A methionine on a short helical stretch of methylglyoxal synthase from Yersinia pestis bv. Antiqua stood out in the site facing this nanobody (VHH), with a leucine, a glutamine and a glutamate nearby. All structures and mutational effects were computed rather than measured, with each outcome inferred from a predicted interface.

Target sequence: MELTTRTIAARKHIALVSHDHCKKSLLAWVMENRDLLAQHELYATGTTGNLVQKATGIDVHCLLSGPMGGDQEVGALISEKKIDILIFFWDPLNAVPHDPDVKALLRLATVWNIPVATNRSTADFLIGSTLFSSEVTIAIPDYDRYMQQRLDLK

Starting binder sequence: QLQLVESGGGLVQAGGSMRLSCAASGSISNDQMGWHRQAPGKQRELVAAIKGGMTDYDDSVKGRFTISRDNTKNTVYLQMNSLKVEDTAVYYCARYVPVYSLLSRYWGQGTQVTVSS

Predicted starting complex, target first:
């Protein structure tokens, strides 16, 4: 697969996703970093988004709830280049029904080459980076060229 | 190419009711559908969604708004009761389409709802 580039603006589009057991930890991290995160665009599944809005006063793009496929909606936004950073706190020991599919989301973040944090420590490194609030250019798959090459075969 | 056309918006007094319609140009019987809204200076937010017999609502509209659909008419409805000034927004119909394991969103053009005090 050939690569192309994508420029990510200084104001990031950040998806906040968590398994149920990790919601308190995610909310704590958001609260501790409220002022920095307020400079960015936040996306979350319905329940998490409502909690973040109530706790911080930050407007959040509230997506579908978990039972309605909010994780699949996040995945679609990643593949559409509308999400720049994924914060996904997941529970390796205790998944419940309708918890986001860890493998599917992490695979998409890898394919589309966006930063991902799956735990508090990684999220701290990520938000502490000067790149978190800077314009960044990344390499991504060139699907338009791939699809054009397939059409040109016959 | 499936098109979504919203209608039914307009001006209404607080406490009033309004019904929005979203007509699709083709079958939506297997699709998940929803309504979103965008108030001035705010981000677009989910209002309600429907998939099969399952519905979901944003906390701010629970008990006041009802999403429904008529698959024979390829139409989705949003019944809005006990309207508040805070409900003033452009309302967009959304169609959620499975692509592999993802759920892509497609939008109509929107319809303005204005709630006056």
């Amino acid at each position: 697969m050939e690569l192309t580039t994508r420029t990510i603006a200084a104001r990031k589009h950040i998806a906040l996703v968590s398994h149920d057991h990790c919601k308190k930890s995610l909310l704590a991290w958001v609260m501790e970093n409220r002022d920095l995160l307020a400079q960015h665009e936040l996306y979350a599944t319905g329940t998490t988004g409502n909690l973040v809005q109530k706790a911080t006063g930050i407007d959040v793009h509230c997506l579908l709830s978990g039972p309605m496929g909010g994780d699949q909606e996040v995945g679609a936004l990643i593949s559409e280049k509308k999400i720049d950073i994924l914060i996904f706190f997941w529970d390796p020991l205790n998944a419940v029904p309708h918890d986001p599919d860890v493998k599917a989301l992490l695979r998409l973040a890898t394919v589309w080459n966006i930063p991902v944090a799956t735990n508090r420590s990684t999220a701290d490194f990520l938000i502490g980076s000067t790149l978190f609030s800077s314009e960044v250019t990344i390499a991504i798959p060139d699907y338009d060229r791939y699809m054009q090459q397939r059409l040109d075969l016959k | 190419q499936l098109q979504l056309v919203e209608s039914g918006g307009g001006l209404v007094q607080a406490g009033g009711s309004m019904r929005l319609s979203c007509a699709a140009s083709g079958s939506i019987s297997n699709d998940q559908m929803g309504w979103h809204r965008q108030a001035p200076g705010k981000q677009r937010e989910l209002v309600a969604a429907i998939k099969g017999g399952m519905t979901d609502y944003d906390d701010s509209v629970k008990g006041r708004f009802t999403i429904s659909r008529d698959n024979t008419k390829n139409t989705v409805y949003l019944q809005m009761n006990s309207l508040k000034v805070e409900d003033t927004a452009v309302y967009y119909c959304a169609r959620y389409v499975p692509v592999y394991s993802l759920l892509s969103r497609y939008w109509g053009q929107g319809t303005q709802v204005t709630v006056s005090s």

Numbering ran sequentially along each chain and followed no antibody scheme. Residues belong to the binder unless assigned to the target. Each variant was made from, and compared with, the best design so far, called the baseline.

L103T, in CDR3, weakened predicted binding. The leucine had rested against target Q72 and shared a backbone-to-backbone hydrogen bond with it. With the shorter, more polar threonine, the binder could not be placed reliably, and the starting design remained the baseline.

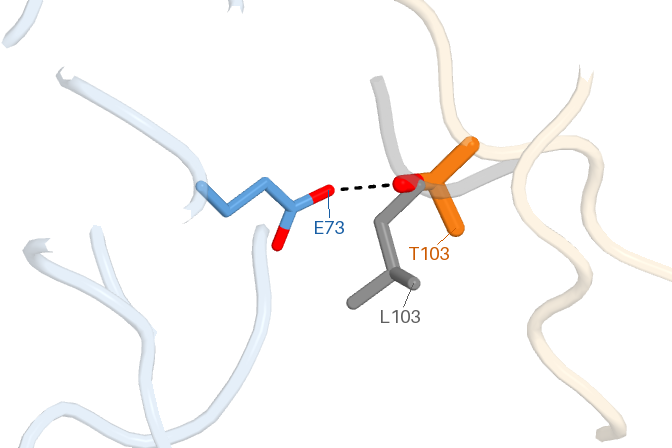
L103T near target E73, with the old binder laid onto the new pose, the old side chain in gray, the new in orange and target residues in blue. Dashes in these pictures mark polar contacts in a single prediction; the text follows the consensus of the predictions, so the two can differ.

The variant Q32V/M54G/R105S was predicted to bind slightly more tightly and became the baseline. In CDR1, V32 exchanged a hydrogen bond to the backbone of target M68 for nonpolar contact with target L64. In CDR2, G54 only grazed target M68, and in CDR3, S105 lost the salt bridge and packing with target E73. Meanwhile, A49 and Y96 gained contact with target M68 and E73, respectively. This comparison alone could not credit any single mutation.

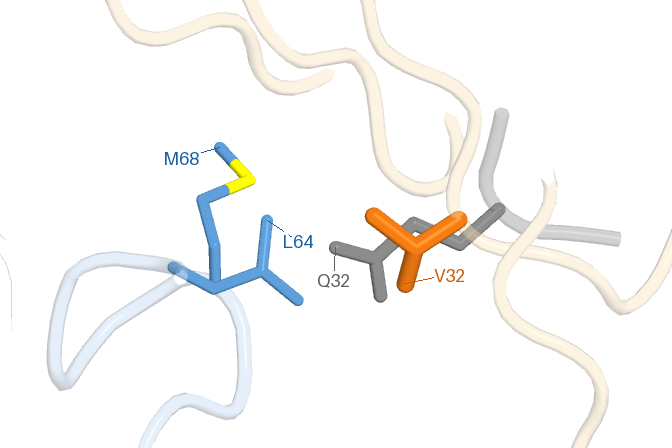
Q32V with target L64 and M68.

With S105R, predicted affinity was slightly higher, and the mutation was kept. Serine had made no consistent contact, whereas arginine restored the salt bridge to target E73, suggesting a modest benefit from pairing opposite charges.

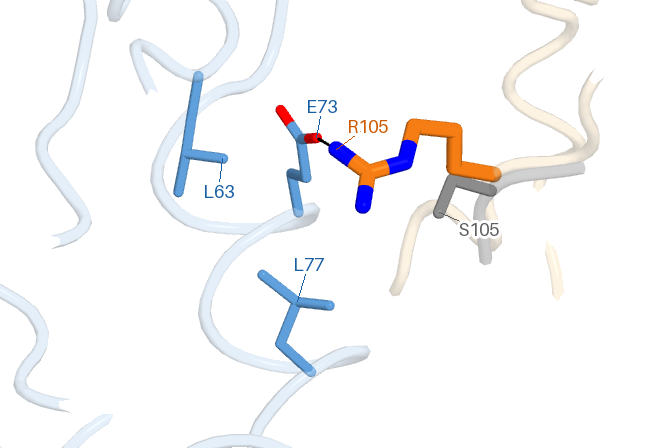
S105R with target L63, E73 and L77.

D56E, in CDR2, left predicted binding about the same and was not adopted. Both acids hydrogen-bonded to target S65 and lay against target M68. Glutamate also reached the backbone of target S65, a gain perhaps offset when A49 lost contact with target M68 and the S101 backbone lost its hydrogen bond to target Q72.

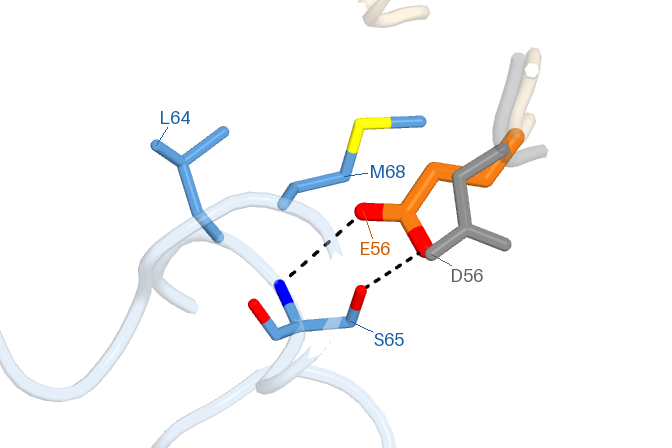
D56E with target L64, S65 and M68.

L103T, applied to the current baseline, gave a far poorer predicted binder. Leucine had covered target G69 and Q72 while keeping its backbone bond, and threonine again yielded no dependable pose. The longer side chain, which was retained, probably helped seat CDR3.

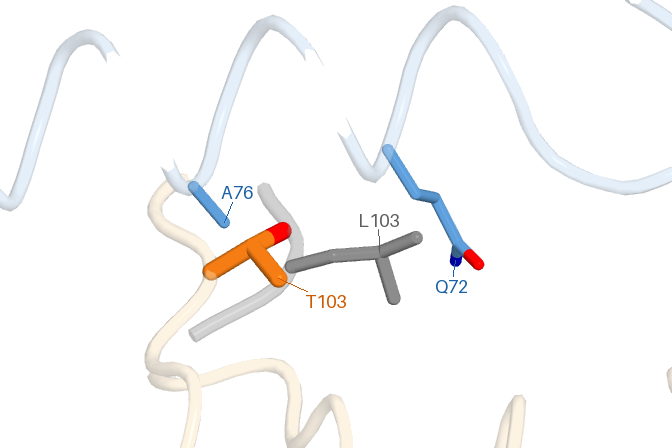
L103T near target Q72 and A76, with the old binder laid onto the new pose.

R105W was predicted to bind far more weakly and was discarded. Arginine had paired with target E73, but with tryptophan the binding arrangement became uncertain. Since serine had cost little here, the bulky ring was a likelier cause than the lost charge alone.

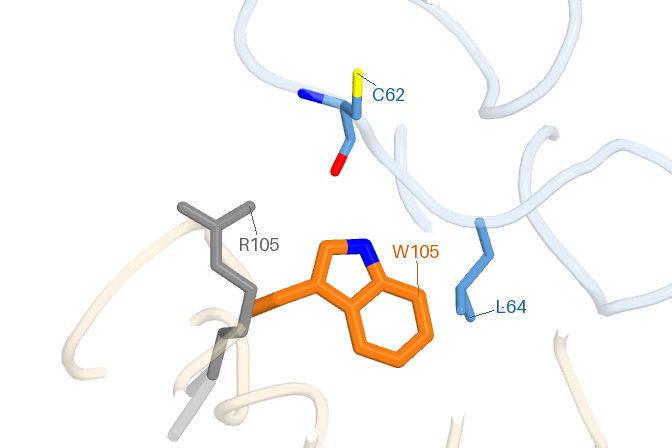
R105W near target C62 and L64, with the old binder superposed on the new pose.

G54M strengthened predicted binding and was carried forward. Where glycine had scarcely reached target M68, methionine lay against both target P67 and M68, a plausible nonpolar match, although A49 lost its contact with the latter. The baseline now differed from the start only by Q32V, so the successive gains implied that the valine was itself favorable.

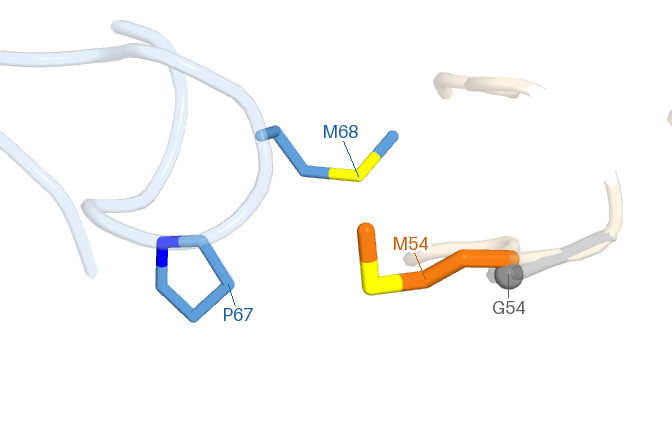
G54M with target P67 and M68.

M54K probably lowered predicted affinity, and methionine stayed. Lysine gave up the packing on target P67 and M68, only brushing target M68 and H98, and its charge may have suited this nonpolar patch poorly. Framework residue Q43 gained contacts with target E41 and D59, apparently without compensating.

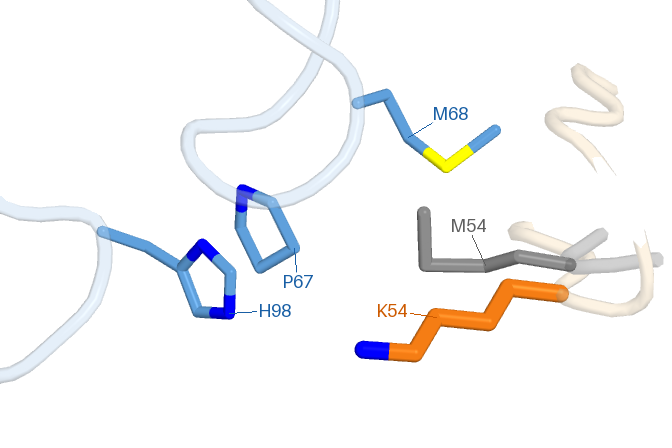
M54K with target P67, M68 and H98.

S104Y, in CDR3, made predicted binding far stronger and entered the baseline. Serine had hardly reached target A76 and E80. Tyrosine packed against both and hydrogen-bonded to target S79, suggesting that its ring covered unused helix surface while bringing a hydroxyl within reach of a polar partner.

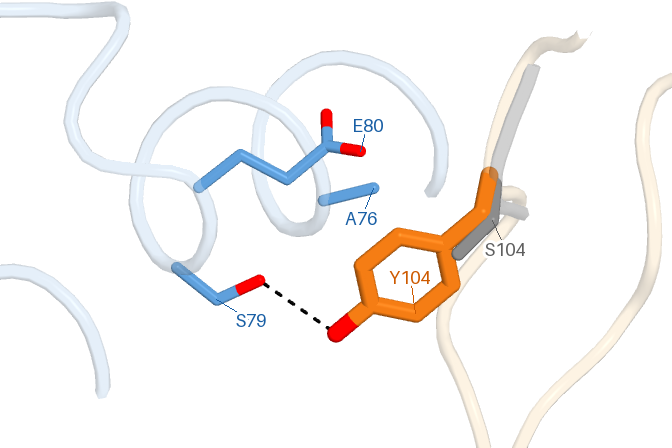
S104Y with target A76, S79 and E80.

Predicted affinity was far lower with D56I, which was set aside. Isoleucine still touched target M68, but its side chain could not hydrogen-bond to target S65, and the bond from S101 to target Q72 also disappeared. These losses seemed to outweigh new contacts from V99 and Y100 to target L151 and R150, respectively.

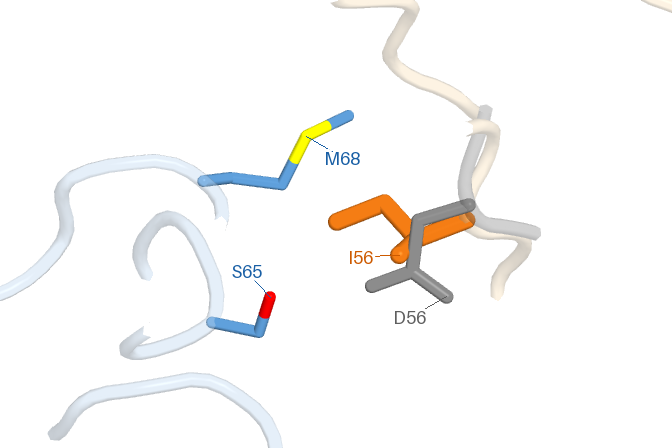
D56I with target S65 and M68.

The M54Y variant was predicted to bind about as well as the baseline, which stood. Tyrosine only skimmed target M68, losing methionine's close fit, so local packing did not explain the result. Compensation may have come from a new hydrogen bond between Q43 and the backbone of target D59, and a salt bridge between the binder's own D59 and target K54.

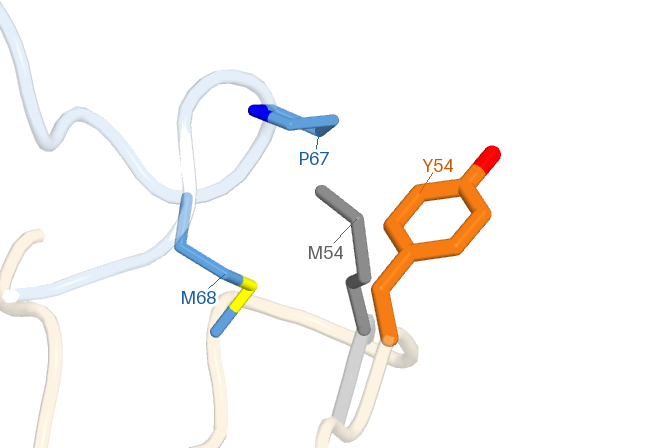
M54Y with target P67 and M68.

L103I produced a poorer predicted binder and was not kept. Isoleucine preserved the packing on target G69 and Q72, along with the backbone bond. Elsewhere, despite some new contacts, L46, S101 and L102 lost their links to target L64, Q72 and L108, respectively. Branching next to the backbone, a feature shared with threonine, may have shifted how the loop sat.

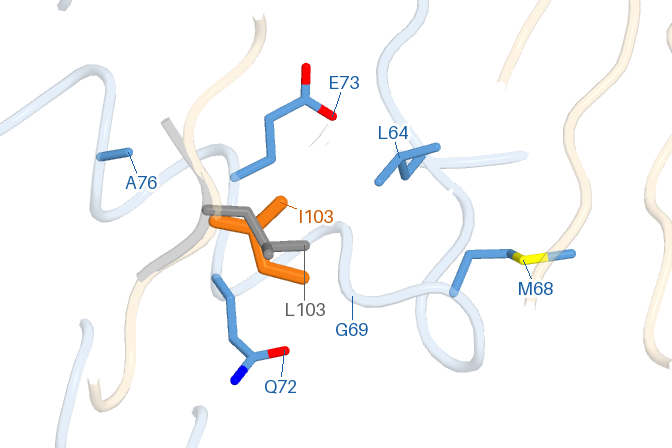
L103I with target L64, M68, G69, Q72, E73 and A76.

L102A/L103H/Y104W was predicted to bind far worse, leaving the baseline unchanged. The original three CDR3 residues had together engaged target G69, Q72, G75, A76, S79, E80 and L108. No reliable complex emerged after their replacement, and the loss could not be apportioned among the mutations.

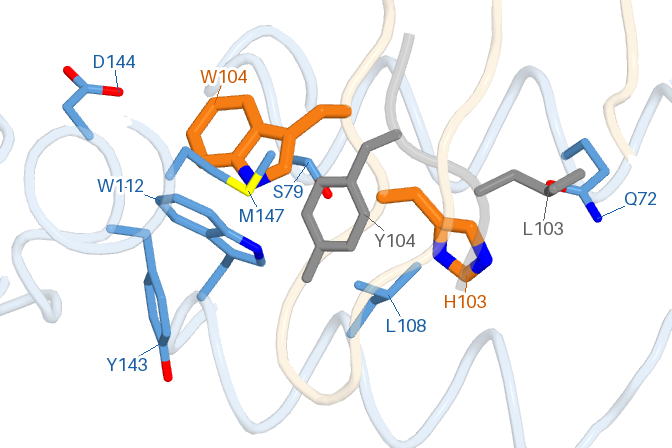
L103H and Y104W near target Q72, S79, L108 and W112, with the old binder laid onto the new pose.

With D56L, predicted binding was far weaker, so aspartate remained. Leucine made packing contacts with target L64, S65 and M68 but lacked the hydrogen bond to that serine. S101 again lost target Q72, and L46 moved from target L64 to C62. Taken with D56E and D56I, this suggested that extra packing could not replace a hydrogen-bonding acid.

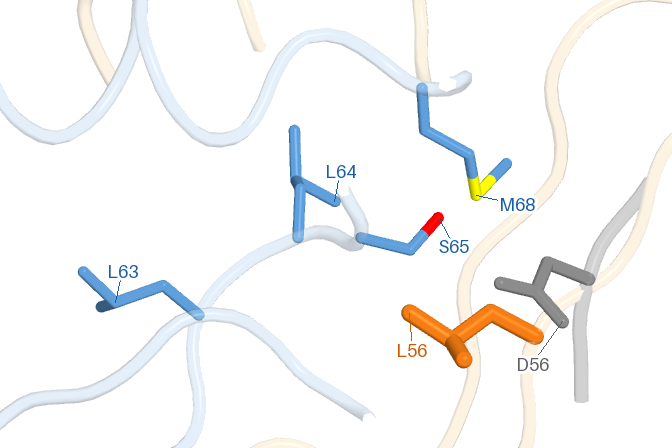
D56L with target L63, L64, S65 and M68.

A49I, in CDR2, lowered predicted affinity and was dropped. Alanine had only lightly touched target L64 and M68, and isoleucine pressed against both. However, V32 and L46 lost contact with target L64, and D56 lost its bond to target S65, as though the larger side chain had crowded out its neighbors.

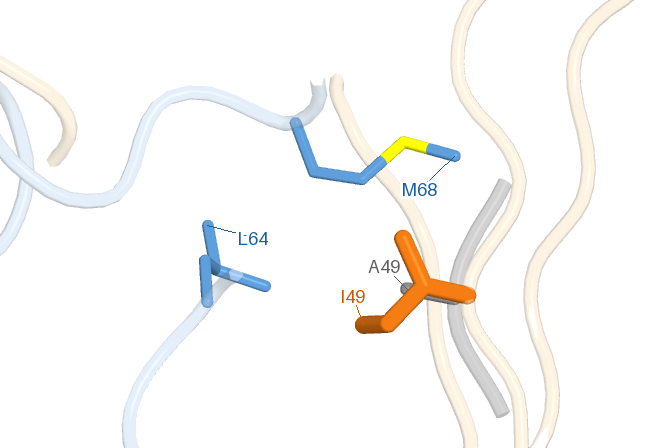
A49I with target L64 and M68.

Y104I was a far poorer predicted binder, and tyrosine was retained. Isoleucine made only glancing contact with target A76 and E80 and had no hydrogen bond to target S79, while L102 lost target L108. Like serine, it probably lacked the reach this position required.

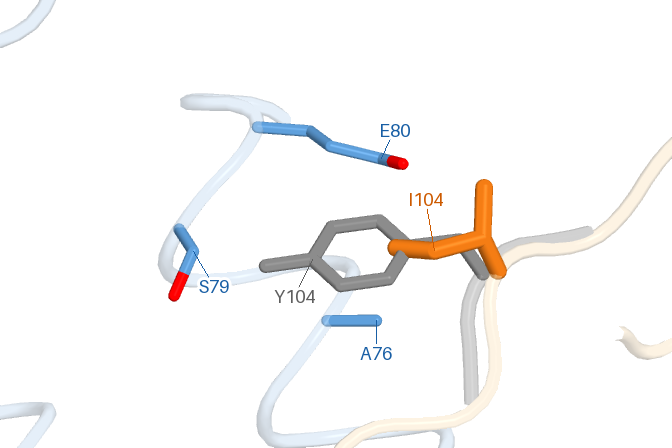
Y104I with target A76, S79 and E80.

The best design overall was Q32V/S104Y. It was predicted to bind far more tightly than the start, although confidence in its modelled interface was only moderate.

Final binder sequence: QLQLVESGGGLVQAGGSMRLSCAASGSISNDVMGWHRQAPGKQRELVAAIKGGMTDYDDSVKGRFTISRDNTKNTVYLQMNSLKVEDTAVYYCARYVPVYSLLYRYWGQGTQVTVSS

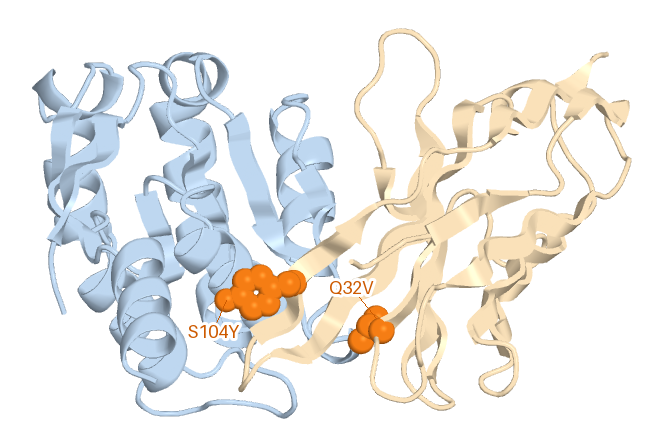
The final complex, with the target in pale blue, the binder in pale orange and the side chains changed by Q32V/S104Y as orange spheres.

Overall, the predictions favored a CDR3 fitted closely to the target's helical surface. L102 covered target G75, A76 and L108, while position 103 needed leucine against target G69 and Q72. Position 104 did best with tyrosine, which combined packing on target A76 and E80 with a hydrogen bond to target S79. Arginine at 105 added a smaller benefit opposite target E73.

Around target L64 to M68, they favored valine at 32, a small residue at 49, a large uncharged one such as methionine or tyrosine at 54, and aspartate or glutamate at 56 to bond with target S65. They disfavored threonine or isoleucine at 103, serine or isoleucine at 104, tryptophan at 105, and glycine and probably lysine at 54. Bulky aliphatic residues at 49 or 56 also weakened predicted binding, even when they touched more of the target.